# Side-chain replacements in a minibinder against the antitoxin HigA

The target was HigA, an HTH-type transcriptional regulator and antitoxin from Cytophagales: MIKVIHNDALYQIYLSRIDELFDAEKGSPEGDELELLLTLVRLYEQENFSFPSLDPIEAIKNRMSDLNLKNKDLEPIMGDAGNISKILNGKRSLTVDMIRGLSEKLGLPLEVLVGKLPKELA

The starting design was a 66-residue minibinder: SPLTPEQRLQYRIQLIRTHILFKMVKRIAKEYKENDPGNKDEIALLEIFAEYYDKEMAEITAILAQ

Co-folded model of the target and the binder:
């Protein structure tokens, strides 16, 4: 019987089952099981892995503050001071290369820097 | 040095979750290539995610093999 997740051991079991069922056909018994497990896993993750849903720019600014970094320290990744200022003020988008470099430099997950998660898992 | 049971559990959880994300990103990228191939920036970003997930899986697998 499928239950609400209350510990890491049950969470691992449900993740393993999701992995087995990932390609299950929508509307099949296996597909219905997959949908239920994804819902329960999502609820557990929301309660137990409190990643703030940060705007990528806010996440960058917060992490710079944590590491005592200045805009100059990001120049190797993001270009000159004018470009950095435009990006941090939301006037220019991050490029793929910037996202990769910032993830490495700041220790931020790529999901945070992209600002969207693949909807199929969320 | 050997992993504690708690550390091993956490790495296994991370590995399974990363594998699910890798599959999802790969599937979404495939759907874009088939249905909207002109969306090159999104496809490239999804392939970068897949690359990072693949590397993470390899690292965790090596840790768990110890």

The site had two main parts. Binder helix 1 ran along target residues D8 to F22, where the nonpolar L15, I18 and F22 lay beside the acidic D19. Binder helix 2 covered a largely hydrophobic patch formed by target V96, L110 and V114 and bordered by R100 and E111. The target's C-terminal segment, around P118 and L121, also met the later turns of helix 1.

All structures and binding effects described here came from evaluating computer-modelled interfaces, and none was measured. Each candidate carried one or more replacements and was compared with its parent, the best design up to that point.

## Helix 1 and the target surface from D8 to D23

Candidate 1, the M24R variant, was predicted to be a weaker binder than its parent, the starting design. Binder M24 had nestled among target F22, P118, E120 and L121, whereas the arginine variant could not be placed reliably. A charged group was probably a poor match for these mostly nonpolar surroundings. Methionine was kept.

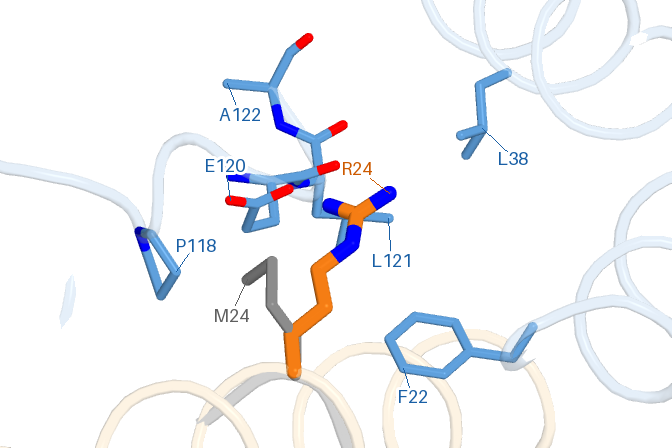
M24R overlaid on the parent's pose, with the old side chain gray, the new one orange and target residues, including F22, P118 and L121, blue. Only one of the repeated predictions is pictured each time, with dashes for its possible hydrogen bonds; only those that persist from model to model count as bonds in the text.

Carrying R12N, candidate 2 was predicted to bind far better than the parent. Both arginine and asparagine only grazed target Q12, so direct contacts did not explain the gain. Elsewhere, binder R27 gained a salt bridge to target D23, binder M24 exchanged target E120 and L121 for K119, and binder L21 lost target L121. Binder E6 also approached the like-charged target D8. The smaller, neutral residue may have let helix 1 settle more favorably overall. This candidate became the parent.

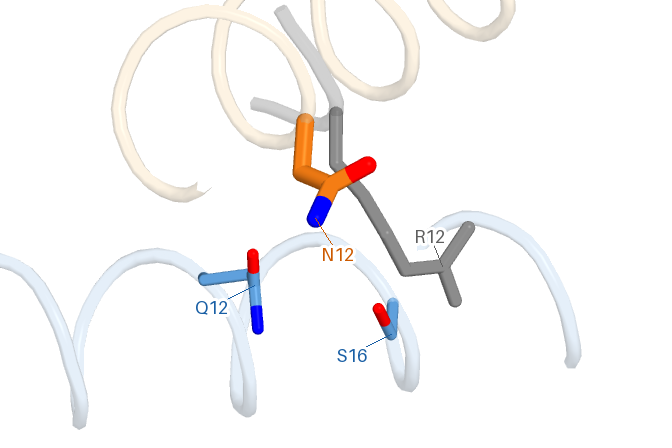
R12N beside target Q12 and S16.

In candidate 3, the helix 1 replacement K23L greatly weakened modelled binding and was not kept. Binder K23 had formed a salt bridge with target D19, donated a hydrogen bond to that residue's backbone and rested against target F22. Leucine could offer only the nonpolar contact, and no dependable bound arrangement emerged.

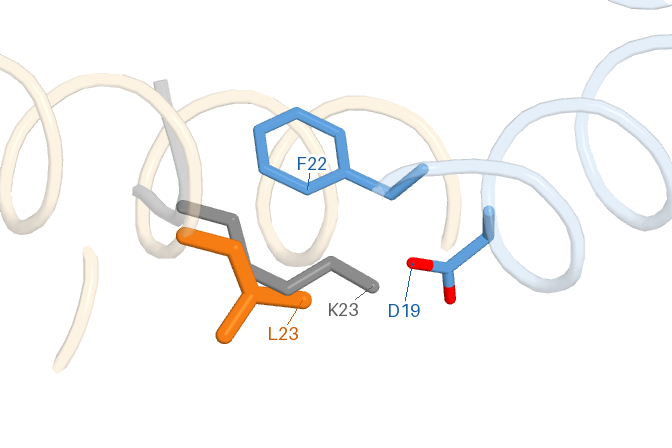
K23L overlaid on the parent's pose, near target D19 and F22.

Predicted binding by candidate 4, the K23I variant, trailed far behind that of the parent. Its position on the target was again uncertain. Isoleucine branches closer to the backbone than leucine but is equally unable to pair with target D19, which suggested that the missing amino group mattered more than shape.

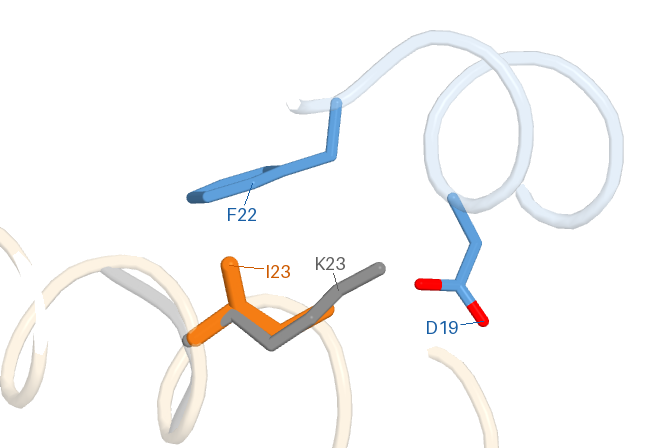
K23I overlaid on the parent's pose, near target D19 and F22.

Candidate 5, the L9M variant, was essentially no different from the parent in computed binding. Near the start of helix 1, binder L9 had touched target D8, A9 and Q12. Methionine kept D8 and A9, apparently enough for a flexible side chain of similar size. The parent was retained.

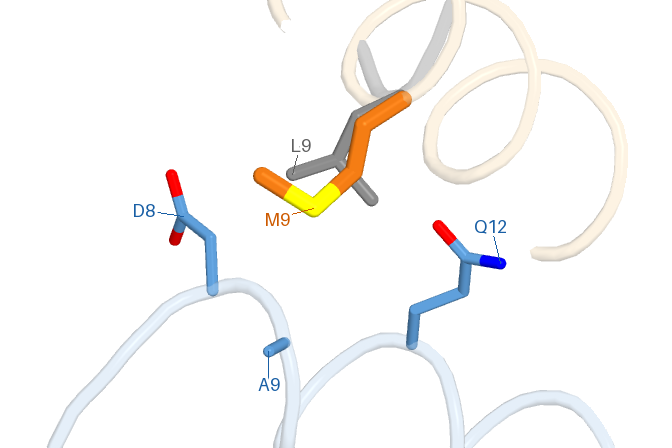
L9M beside target D8, A9 and Q12.

With K23F, candidate 6 was expected to bind far worse than the parent. An aromatic ring might in principle have stacked against target F22, but it could not replace lysine's bonds to target D19, and the model gave no trustworthy placement. Hydrophobic residues of different shapes had now fared alike, and K23 stayed.

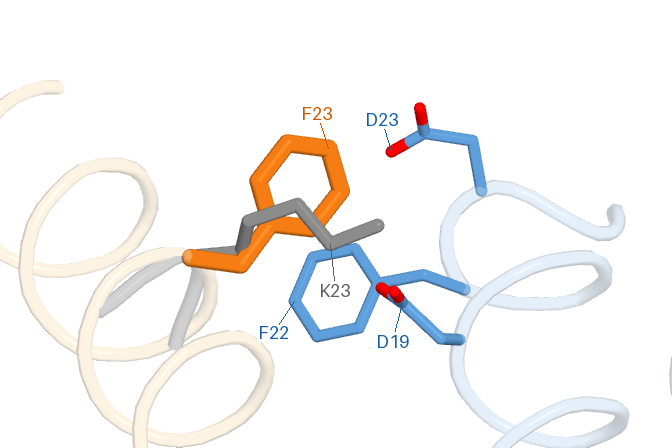
K23F overlaid on the parent's pose, near target D19, F22 and D23.

In candidate 7, the helix 1 pair I16L/I28A left predicted binding about as it was. Leucine at binder position 16 preserved the contacts with target L15 and S16, while position 28 exchanged target A122 for E120. Other binder residues gained contacts with target L121 and lost them with P118 and K119, to no net benefit. Neither replacement was carried forward.

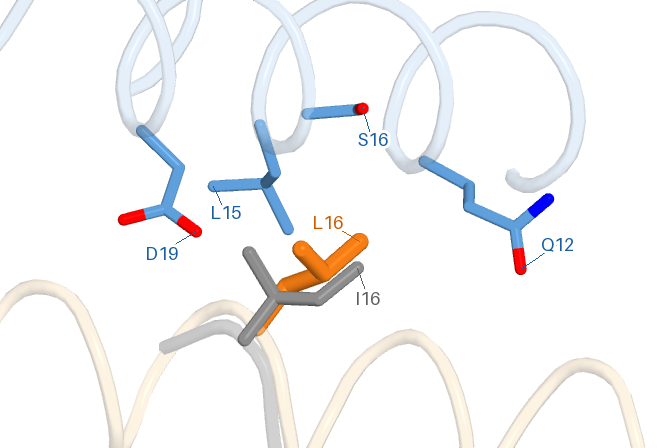
I16L beside target Q12, L15, S16 and D19.

## The helix 2 patch and neighboring helix 1 positions

Modelled binding by candidate 8, the I48L variant, surpassed that of the parent. On helix 2, binder I48 had lain against target V96, R100 and L110, and leucine reached I99 as well. On helix 1, binder R17 gained contacts with target Y11 and L15, including a hydrogen bond to Y11. Leucine may have fitted the patch better, and its greater preference for helices could also have helped. The parent now carried R12N/I48L.

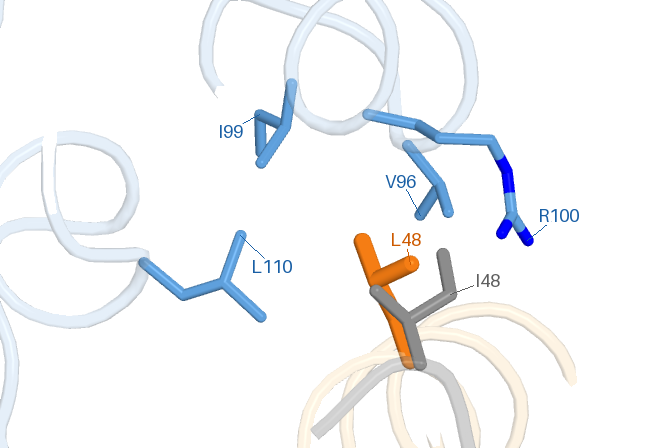
I48L among target V96, I99, R100 and L110.

Candidate 9, the I28A variant, was predicted to be about as strong a binder as the parent, which was retained. Binder I28 had touched target A122, whereas alanine found no lasting partner. Binder V25 also lost target P118, and binder Y32 lost a hydrogen bond to the backbone of target L121. These peripheral contacts seemed to contribute little.

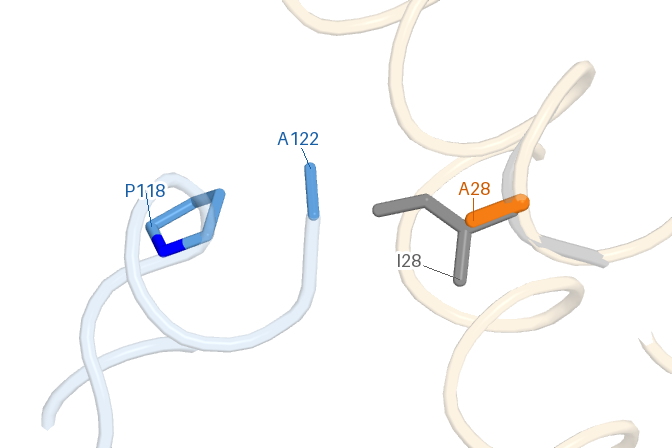
I28A near target P118 and A122.

Carrying Y52F, candidate 10 bound much like the parent in the model. Binder Y52 had leaned on target L110, and phenylalanine kept that contact while adding target S103. The ring therefore appeared sufficient without its hydroxyl, but the replacement brought no advantage and was set aside.

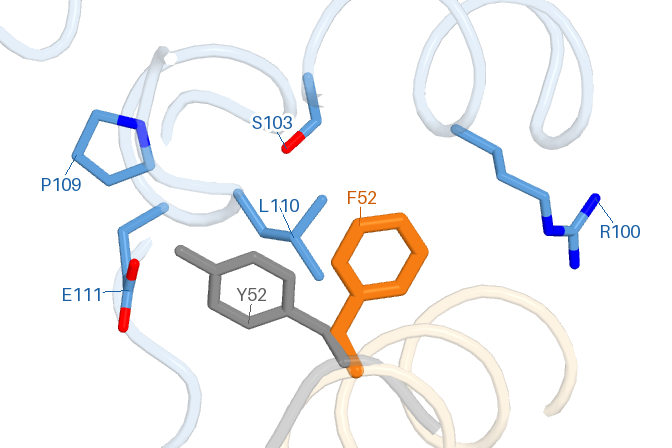
Y52F near target R100, S103, L110 and E111.

In candidate 11, the two-helix combination K23F/F49V sharply weakened predicted binding and was dropped. Binder K23 had engaged target D19 and F22, and binder F49 had spanned target L110, E111, V114, P118 and L121. The variant had no reliable placement. Valine would probably fill less of that space, but K23F had been very damaging alone, so the cost of F49V could not be separated.

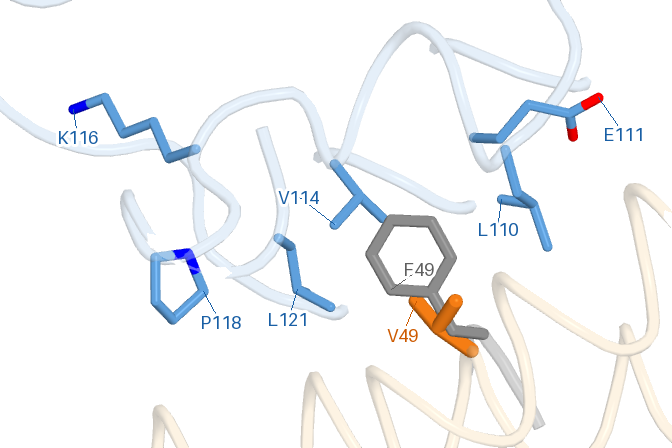
F49V near target L110, E111, V114, P118 and L121.

## Contacts toward the two ends of the target chain

Computed binding by candidate 12, the L9F variant, fell far short of the parent's. Phenylalanine kept leucine's contacts with target D8 and Q12 but lost A9. Binder I16 also parted from target S16, and binder R17 from target Y11. Since methionine had been tolerated, the rigid bulk of the ring may have disturbed the seating of helix 1. Leucine stayed.

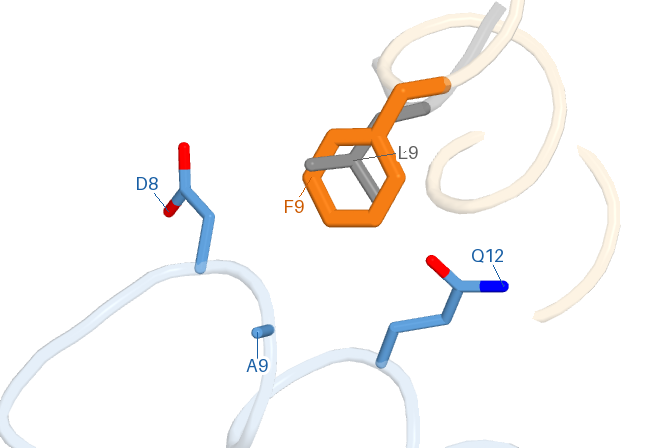
L9F beside target D8, A9 and Q12.

Candidate 13, the I16L variant, was about equal to the parent in predicted binding and was not adopted. Like isoleucine, leucine lay against target L15 and S16, and it also reached Q12. This helix 1 position apparently accepted either aliphatic shape.

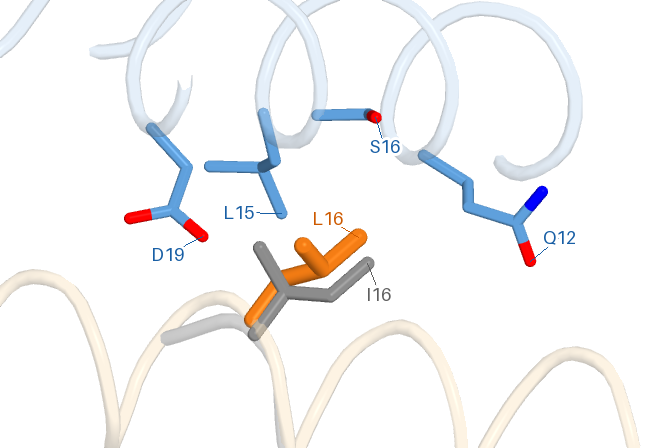
I16L near target Q12, L15, S16 and D19.

With E42H on helix 2, candidate 14 was expected to bind worse than the parent. Binder E42 had formed a salt bridge with target K116 in the starting design, but in the parent it only brushed target L121. Histidine made similarly faint contact with target E120, while binder M24, V25 and I28 changed partners along the C-terminal segment. Losing a negative charge near the target's lysines may have hurt, although the contacts did not establish this. Glutamate was kept.

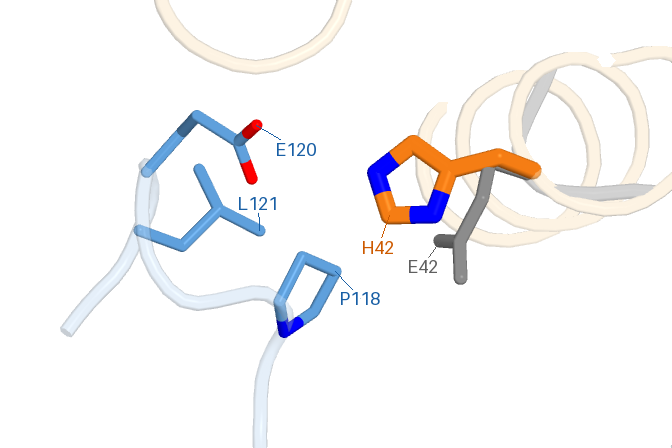
E42H near target P118, E120 and L121.

In candidate 15, Y32V, late in helix 1, left modelled binding essentially unchanged. Valine lost tyrosine's hydrogen bond to the backbone of target L121 and made no persistent contact of its own. As with I28A, that bond appeared dispensable. The parent remained the same.

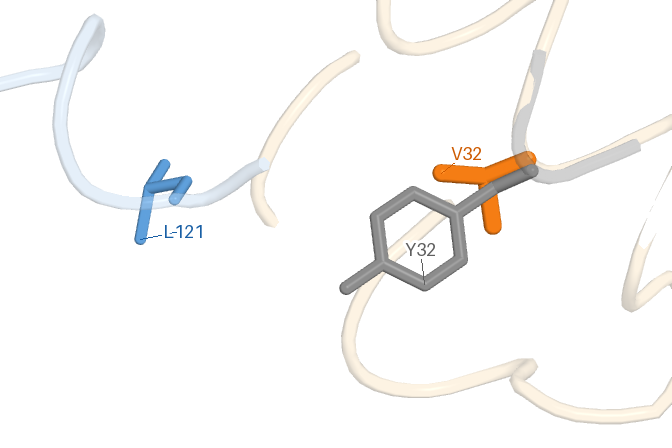
Y32V near target L121.

Predicted binding by candidate 16, the V25A/D41E variant, exceeded that of the parent. On helix 1, alanine kept valine's contact with target P118. On helix 2, binder D41 had lacked a stable partner, and glutamate just reached target V96. Binder A44 gained target V96 and binder L46 gained target P118, while binder L48 lost target V96 and I99. Both new residues favor helices more than those they replaced and may have adjusted the fit, but neither was tested alone. Both passed into the new parent.

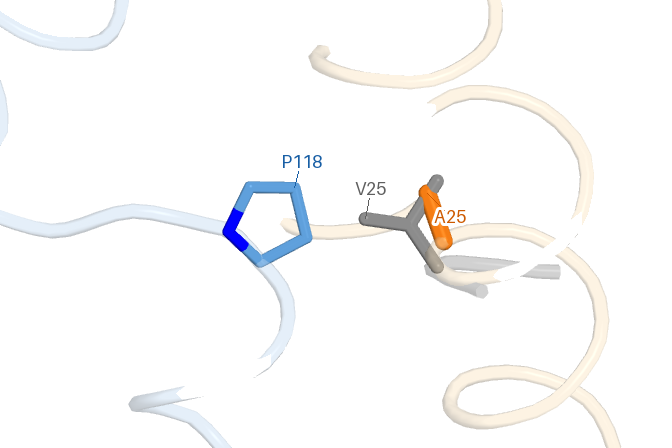
V25A beside target P118.

Candidate 17, the L9M variant of this parent, showed no clear difference in computed binding and was not kept. Methionine again held target D8 and A9 and released Q12. Binder R17 lost its contacts with target Y11 and L15 without evident cost, so changes at R17 were unlikely by themselves to explain the outcomes of I48L or L9F.

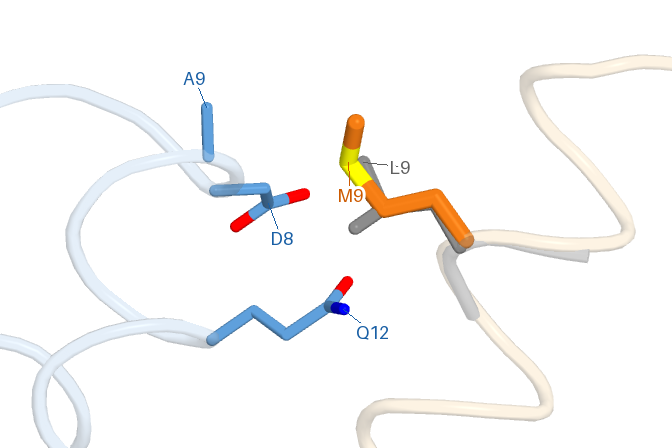
L9M near target D8, A9 and Q12.

## The interface as a whole

The best design was candidate 16, which carried R12N/V25A/D41E/I48L and was predicted to bind far better than the starting design, with a confidently modelled interface.

Its sequence was: SPLTPEQRLQYNIQLIRTHILFKMAKRIAKEYKENDPGNKEEIALLELFAEYYDKEMAEITAILAQ

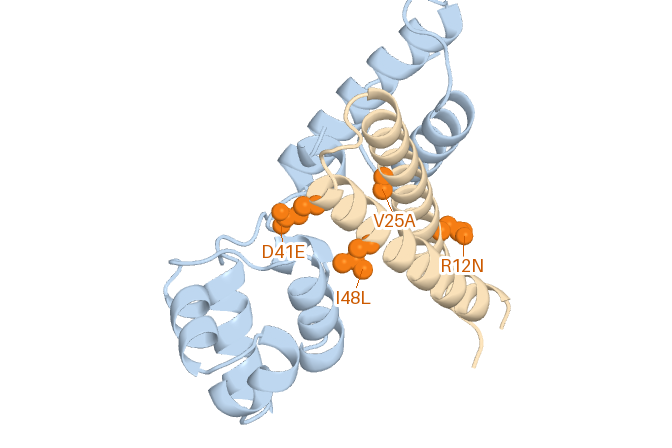
The final complex, with the target pale blue, the binder pale orange and the side chains that differed from the start as orange spheres.

On helix 1, the predictions favored nonpolar packing flanked by positive charges. Binder I13, I16 and I20 covered the surface around target Y11, L15 and I18, while binder R17, K23 and R27 paired with target E45, D19 and D23, respectively. Lysine at binder position 23 was the clearest requirement. Asparagine was much preferred to arginine at 12, and methionine suited 24. Position 9 accepted leucine or methionine, and position 16 isoleucine or leucine.

On helix 2, the predictions favored leucine at 48 and either tyrosine or phenylalanine at 52. With binder L45 and F49, these covered the patch around target V96, L110 and V114. Glutamate was preferred to histidine at binder position 42, and A25 and E41 were favored as a pair, whereas positions 28 and 32 on helix 1 tolerated smaller side chains. The binder replacements to avoid, by these predictions, were hydrophobic residues at 23, phenylalanine at 9, arginine at 24 and histidine at 42.